Client: A phenylalanine in the target's N-terminal loop sits surrounded by heavy-chain residues of my antibody Fv. The target is a putative Bacteroidota endonuclease: MWAFLIFSTFSMKEFYVYAIKSLERNYIYVGMTDNPERRFDEHNSGKGKATKPYAPFRMIFLEKVGPREAARKREKYLKSGVGKEFLRNLI

My starting design, numbered sequentially along each chain: VH: QVQLVQSGAEVKKPGASVKVSCKASGYNPLNYVIVWVRQAPGQGLEWMGDLDPETGDTFYSENFKGRVTMTRDTSTSTVYMELSSLRSEDTAVYYCARGHRFTGDIGHWGQGTLVTVSS VL: DIQMTQSPSSLSASVGDRVTITCQASQDIGILLSWYQQKPGKAPKLLIYYVKYLADGVPSRFSGSGSGQDYTLTISSLQPEDFATYYCLQSYYLPRTFGQGTKLEIK

Predicted structure:
């Protein structure tokens, strides 16, 4: 049984905003998803087109936001200069 | 700053129960799970179970099934591990720790709680 | 359940030596393998995660390698503060399973 698949932590009805840090490069990717476990697995297995050259990753930030529009606004903030600086301070 | 602060040492008699607390601060609960690990004197590390602090869901080691209960209090950011029907073999240091939800590594550990079971 | 077998169970080495500790998993655990250092009376400390990536603040003399069922922790030039017991942990399957430990003594 896969260790991180046994809990029902994430609701597919909610949107989450996340940041992943490349373990090989100085690179942080910010995104949003309704399924953080699947999305993280996609990035780490090289299925994310934009992120493939930088795999593997560590999830450094994950936040439940709720509605899609609110998550998109939060994602935009985290992609900004101020948001990126906040994320760099987590690592 | 991530901190996991555990309750103090306990001395118990066989057949009693013990409840160890672990107050977690400075972390994002969606990115982590709480892991309980024990270590008997002179022995290795033994995994006891995981607690999902977001949902309260748990997964226990079969070695403790029926005797261990892990709970959480979200209002105080505190988790608990209760071990019942104590025996002398349960004498150990009990650690709470923070495991990364997606990579499984255990990056932050509490200071440990010594539980001594003696008659 | 996955058995994690560490080798050796103990060893003695001199400051400056290269030290290698191995873990063998009873089946393929992928890359969810981590290494821990524990000094007497202290909680374990994460050294390496994802087989080979150093945790924050861990000196570069520590390195990890391996895949599938065989994993290695290497200390390239042993220092006095490296006296400790070392554990591997697989977190790919539940239950999580630790190796039995390797006690490193410096002489």
């Amino acid at each position: 049984m896969w260790a991180f698949l046994i809990f029902s932590t994430f609701s597919m009805k909610e949107f989450y905003v996340y940041a992943i840090k490349s373990l090989e490069r100085n690179y942080i990717y910010v995104g949003m998803t309704d399924n953080p476990e699947r999305r993280f697995d996609e990035h780490n297995s090289g299925k994310g087109k934009a992120t493939k050259p930088y795999a593997p990753f560590r999830m450094i930030f994950l936040e439940k936001v709720g509605p899609r529009e609110a998550a998109r606004k939060r994602e935009k903030y985290l992609k900004s200069g101020v948001g990126k600086e906040f994320l760099r301070n987590l690592i | 700053q991530v901190q996991l602060v555990q309750s103090g040492a306990e001395v118990k008699k066989p057949g009693a129960s013990v409840k160890v607390s672990c107050k977690a601060s400075g972390y994002n609960p969606l990115n982590y799970v709480i892991v309980w690990v024990r270590q008997a004197p002179g022995q290795g590390l033994e995994w006891m179970g995981d607690l999902d602090p977001e949902t309260g869901d748990t997964f226990y080691s079969e070695n403790f099934k029926g005797r261990v209960t892990m709970t959480r209090d979200t209002s105080t950011s505190t988790v608990y591990m209760e071990l019942s029907s104590l025996r002398s073999e349960d004498t150990a240091v009990y650690y709470c720790a923070r495991g990364h939800r997606f990579t499984g590594d255990i990056g932050h550990w509490g200071q440990g709680t010594l539980v001594t079971v003696s008659s | 359940d996955i058995q994690m077998t560490q080798s050796p169970s103990s060893l003695s080495a001199s400051v400056g030596d290269r030290v290698t500790i191995t873990c063998q998993a009873s089946q393929d655990i992928g890359i969810l393998l981590s290494w821990y250092q524990q000094k007497p009376g202290k909680a374990p400390k994460l050294l390496i995660y994802y087989v080979k990536y150093l945790a924050d603040g861990v000196p570069s003399r520590f390195s990890g390698s391996g895949s599938g069922q065989d994993y290695t922790l290497t200390i390239s030039s042993l220092q006095p503060e490296d006296f400790a017991t070392y554990y591997c942990l697989q977190s790919y399957y539940l239950p999580r399973t630790f190796g039995q430990g390797t006690k490193l003594e410096i002489k």

Consultant: That is target F7. The structures and binding effects here are model predictions, so experiments might disagree.

Client: Heavy-chain N28 and N31 hydrogen-bond to the backbone of target L62 and M59 respectively, and light-chain Y92 touches target W2 and A3. Any penalty from heavy-chain N28S/N31I with light-chain Y92F?

Consultant: None; it's a large predicted bonus, making this mutant the baseline. S28 loses its bond and F92 shifts toward target M1. I31 trades its bond for contact along target M59 to L62, a greasy strand that plausibly suits it.

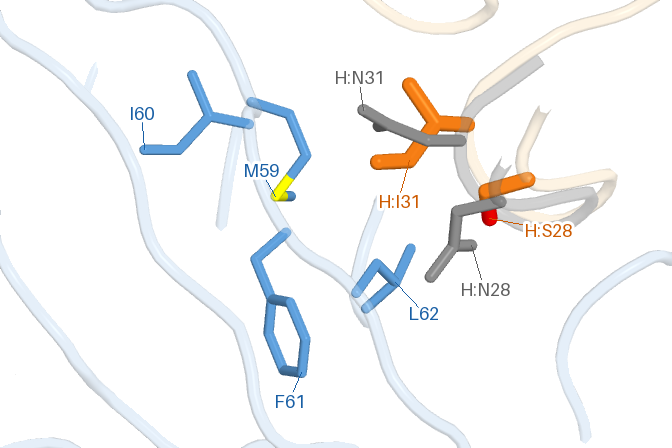
Heavy-chain N31I/N28S beside target M59 to L62, with old side chains gray, new ones orange and target residues blue. The close-ups each come from a single predicted structure, whose polar contacts are dashed; only those that persist from model to model count as bonds in the text.

Client: Heavy-chain F59 rests on target I6 and F7, and light-chain Y53 hydrogen-bonds to target E24. Does heavy-chain F59Y with light-chain Y53F undermine the baseline?

Consultant: No, it keeps pace in the predictions, and the baseline stays. Both rings keep their neighbors, so the lost E24 bond seems dispensable.

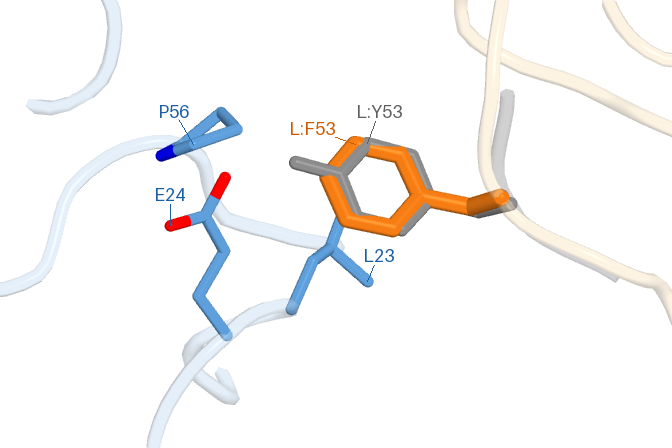
Light-chain Y53F beside target L23, E24 and P56.

Client: Heavy-chain S28 grazes target L62, light-chain Y93 grazes target W2 and A3, and light-chain A55 has no lasting contact. Suppose heavy-chain S28N and light-chain A55G/Y93H were present. A poorer binder?

Consultant: No, a better one by prediction, and our new baseline. N28 regains its bond to the L62 backbone, a plausible contributor, though unproven among three swaps. G55 and H93 make no lasting contact.

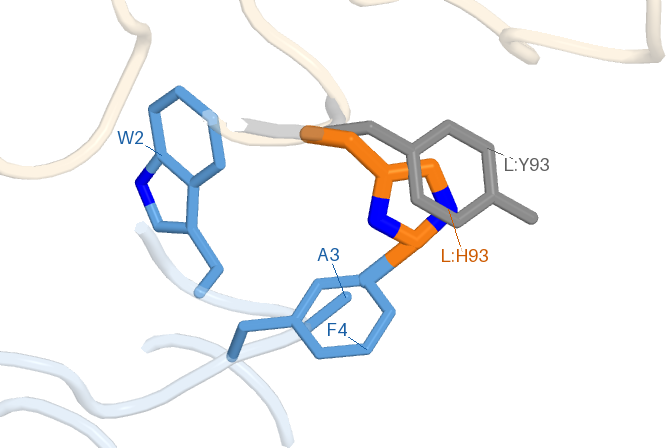
Light-chain Y93H near target W2, A3 and F4.

Client: In heavy-chain CDR-H2, D52 and D57 lie against target F7, hydrogen-bonding to T9 and S8 respectively. Heavy-chain Y32 brushes target R58. Is Y32T/D52N/D57N predicted to bind more strongly?

Consultant: No, it appears to bind more weakly. All three lose contact. The target's hydroxyl-bearing S8 and T9 may prefer charged hydrogen-bond acceptors to neutral amides.

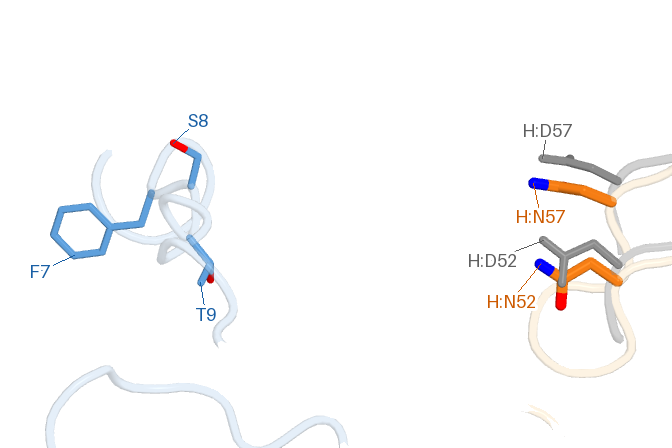
Heavy-chain D52N/D57N beside target F7, S8 and T9.

Client: Heavy-chain T55 skims target S8 and T9, near D52's bond. Does heavy-chain D52E/T55N weaken binding?

Consultant: Yes, the model says it does. Both positions disengage, and heavy-chain E54 leaves T9. Glutamate keeps the charge but is longer, suggesting that reach matters too.

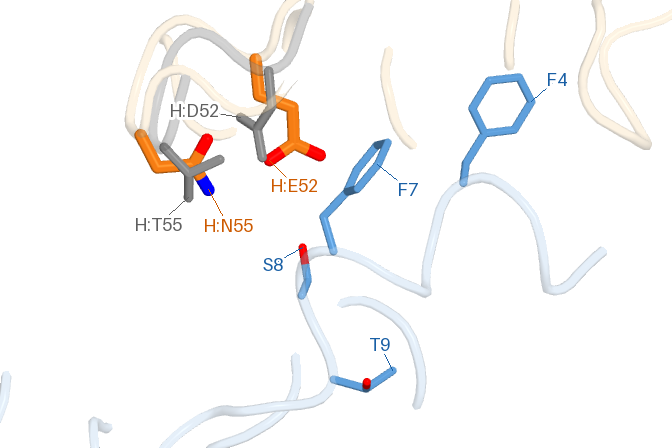
Heavy-chain D52E/T55N near target F7, S8 and T9.

Client: Light-chain Y50 touches target L23 and P56 and hydrogen-bonds to N44, while heavy-chain N28 holds the target's L62 backbone. Any penalty from heavy-chain N28M with light-chain Y50F?

Consultant: Yes, a large predicted penalty. The binder repositions, with M28 out of contact and F50 against target F40. Losing hydrogen bonds in both chains may let it slip.

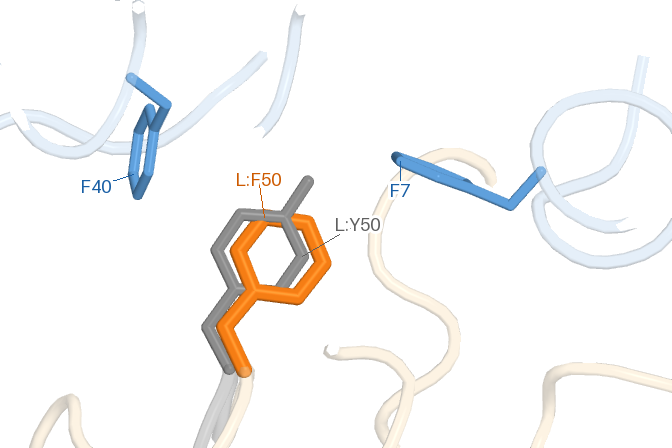
Light-chain Y50F with target F7 and F40, the old binder laid onto the new pose.

Client: Heavy-chain F102, in CDR-H3, nestles among target F10, P36, E37, F40, M59 and L62. Does heavy-chain N28D/F102I, which also replaces that L62 bond partner, undermine the baseline?

Consultant: Yes, badly in the predictions, which yield no trustworthy arrangement to read contacts from. Isoleucine may underfill the pocket, and aspartate lacks asparagine's hydrogen-bond donor; either could matter.

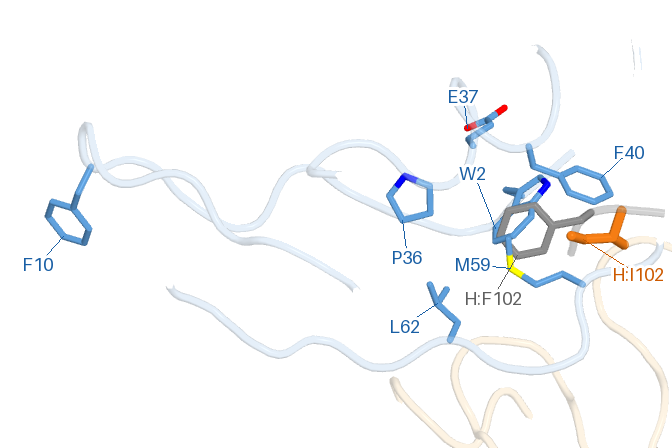
Heavy-chain F102I with target F10, P36, E37, F40, M59 and L62.

Client: Heavy-chain E54 touches target T9, heavy-chain G104 grazes target W2, and light-chain Y53 covers target L23, E24 and P56. Suppose we had heavy-chain E54P/G104P and light-chain Y53A. Poorer?

Consultant: No, predicted about as good, so the baseline stands. P54 still touches T9, P104 meets W2, and A53 only brushes L23. The Y53 ring looks expendable, unless the prolines compensate.

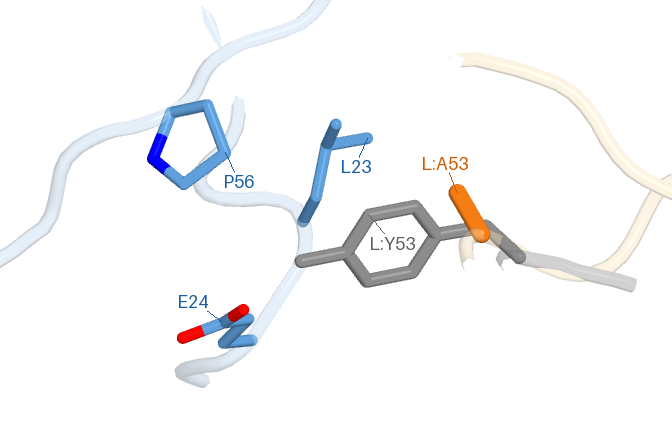
Light-chain Y53A beside target L23, E24 and P56.

Client: Heavy-chain G104 only skims target W2, and light-chain H93 has no lasting contact. Is heavy-chain G104V with light-chain H93L predicted to bind more strongly?

Consultant: No, it appears comparable, and we carry neither forward. V104 is out of contact and L93 just grazes W2, so both positions seem peripheral.

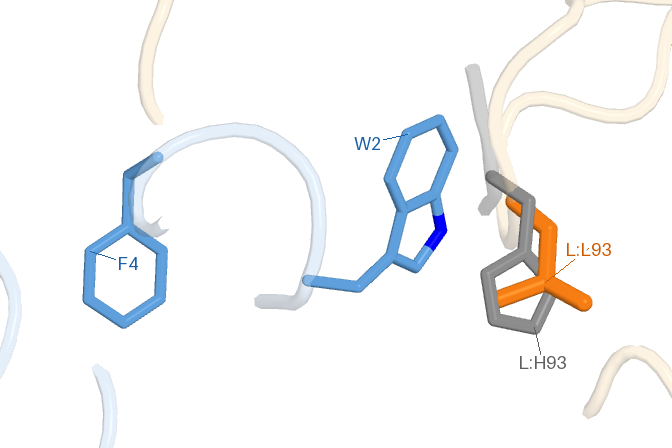
Light-chain H93L near target W2 and F4.

Client: Heavy-chain D52 bonds to target T9, and light-chain Y53 to target E24. Does heavy-chain D52F with light-chain Y53W weaken binding?

Consultant: Yes, sharply in the model. The binder shifts and F52 disengages, while W53 still touches target L23 and E24. Since position 53 tolerates other swaps, I suspect the lost aspartate, though tryptophan's bulk could contribute.

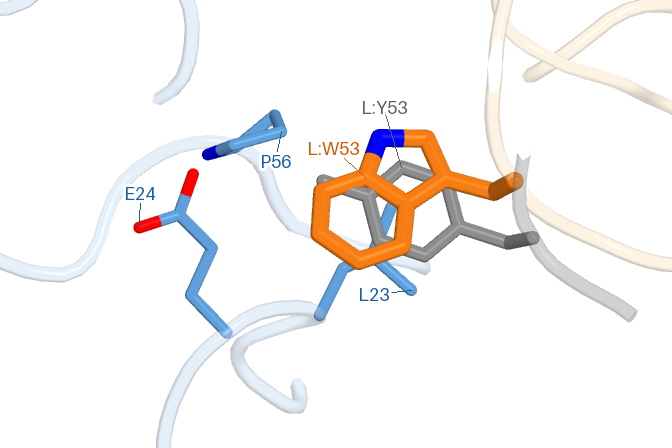
Light-chain Y53W beside target L23, E24 and P56.

Client: Heavy-chain I31 lies along target M59 to L62, and light-chain F92 now only brushes target M1, A3 and F4. Any penalty from heavy-chain I31V with light-chain F92R?

Consultant: None; it's a predicted bonus, and this becomes the baseline. V31 keeps the strand except I60, and R92 rests on M1. Heavy-chain V33, D50 and T55 gain contacts with the target's N-terminal loop, while light-chain Y50 loses its N44 bond. Valine may let the heavy chain settle better, but neither swap is isolated.

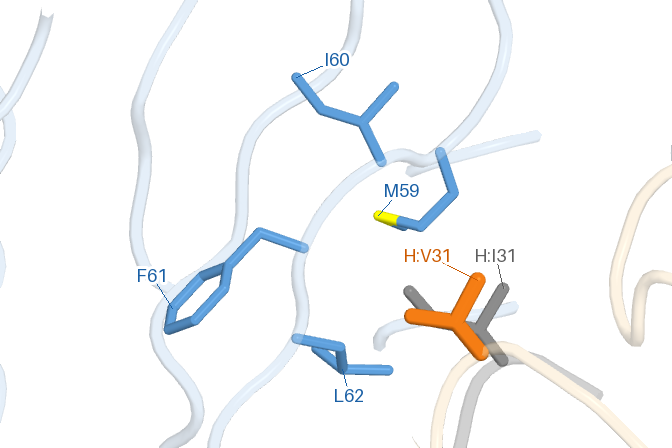
Heavy-chain I31V beside target M59 to L62.

Client: Heavy-chain L30 touches target F10, L62 and E63. Heavy-chain R101 rests on target F10 and, like D52, hydrogen-bonds to T9. Does L30N/D52Q/R101Y undermine the baseline?

Consultant: Yes, severely, as modelled. N30 loses target E63, Q52 touches T9 without bonding, and Y101 bonds to target E37 instead. That new bond apparently cannot replace the hold on T9.

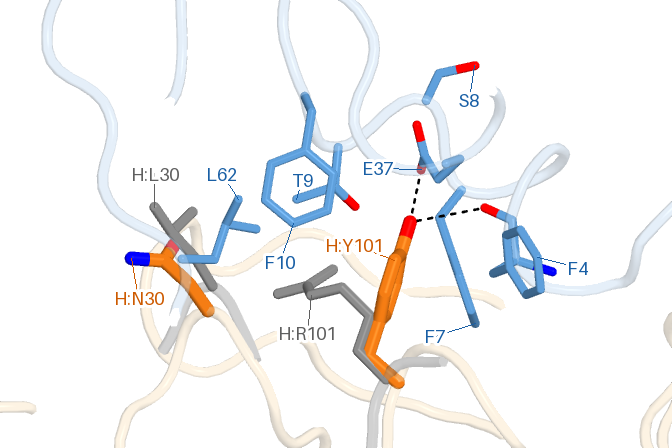
Heavy-chain R101Y/L30N among target F7, T9, F10, E37 and L62.

Client: Heavy-chain D105 forms a salt bridge with target R58. Suppose heavy-chain D52N/R101L/D105E were present, changing it and both T9 partners. Poorer?

Consultant: Yes, predicted to be much poorer. E105 keeps the bridge, but N52 disengages and L101 only grazes target W2 and F7. Releasing T9 is again the likely cost.

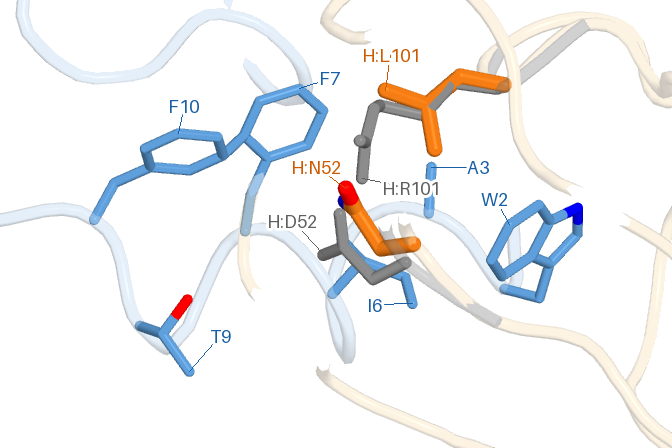
Heavy-chain R101L/D52N near target W2, F7, T9 and F10.

Client: Heavy-chain V31 touches target M59, F61 and L62, and R101 holds target T9. Is heavy-chain V31L/R101S predicted to bind more strongly?

Consultant: No, it appears far weaker. L31 covers the strand much as isoleucine does, while S101 leaves T9 and F10 for target I6. With D52 unchanged, suspicion falls mainly on the missing arginine.

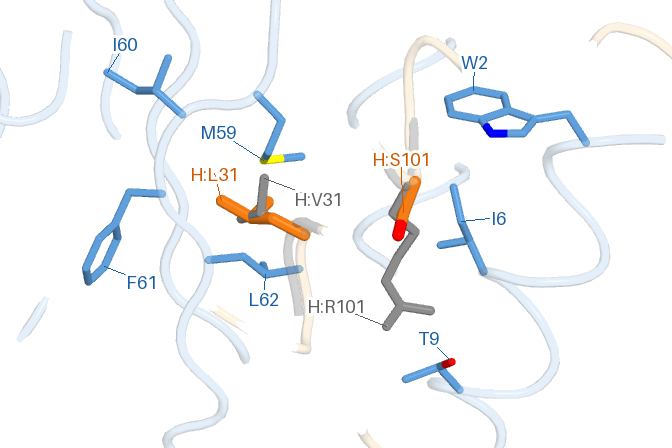
Heavy-chain V31L/R101S near target I6, T9 and M59 to L62.

Client: Heavy-chain H100 lies against target R58 and bonds to the M59 backbone, while heavy-chain T58 skims target F7. Does T58A/H100N weaken binding?

Consultant: Yes, in the predictions. A58 still skims F7, but N100 loses the bond and most contact. Asparagine probably cannot match histidine's reach and flat ring.

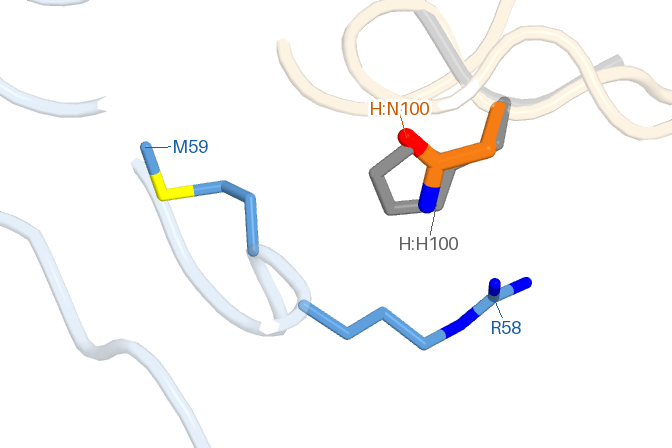
Heavy-chain H100N beside target R58 and M59.

Client: Heavy-chain V31, H100 and D105 together cover the target strand from R58 to L62. Any penalty from V31D/H100N/D105E?

Consultant: Yes, a heavy predicted one. D31 only brushes the strand, N100 leaves it, and E105 loses the salt bridge this time. A charge against that greasy surface likely compounds the loss of histidine.

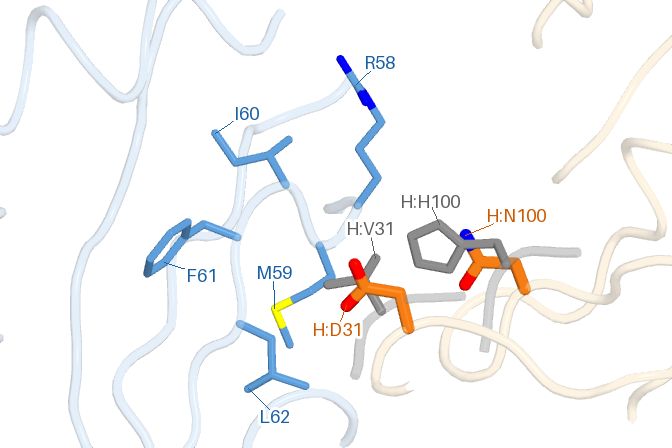
Heavy-chain V31D/H100N beside target R58 to L62.

Client: Which design comes out best?

Consultant: The baseline carrying heavy-chain N31V and light-chain A55G/Y92R/Y93H relative to your start. It is predicted to bind far better, with a confidently modelled interface: VH: QVQLVQSGAEVKKPGASVKVSCKASGYNPLVYVIVWVRQAPGQGLEWMGDLDPETGDTFYSENFKGRVTMTRDTSTSTVYMELSSLRSEDTAVYYCARGHRFTGDIGHWGQGTLVTVSS VL: DIQMTQSPSSLSASVGDRVTITCQASQDIGILLSWYQQKPGKAPKLLIYYVKYLGDGVPSRFSGSGSGQDYTLTISSLQPEDFATYYCLQSRHLPRTFGQGTKLEIK

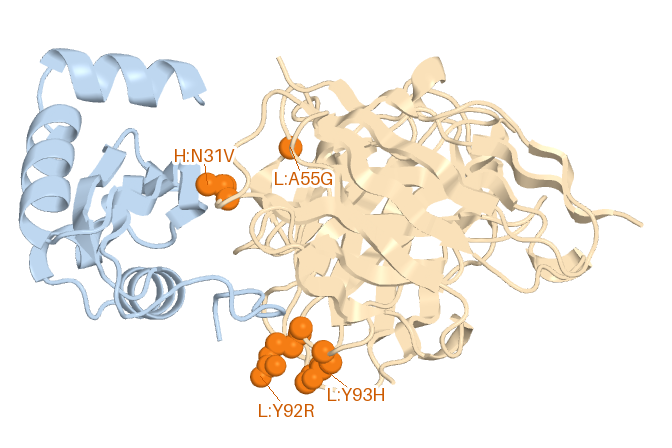
The final complex, target pale blue and binder pale orange, with side chains that differ from the start as orange spheres.

Client: So what does this target want?

Consultant: The predictions favor a hold on both its N-terminal loop and its R58 to L62 strand, mainly by the heavy chain, though these swaps all come in groups. For the loop, they favor heavy-chain D52 and R101 hydrogen-bonding to target T9. For the strand, they favor a compact hydrophobic residue such as valine at heavy-chain 31, backbone bonds from N28 and H100, and an acid at 105 facing target R58. They also favor keeping heavy-chain F102 in its largely hydrophobic pocket, and tentatively light-chain Y50. Heavy-chain 54 and 104 and light-chain 53 and 93 look more forgiving. Avoid replacing either T9 partner, even conservatively, shrinking heavy-chain H100 or F102, or putting an acid at heavy-chain 31.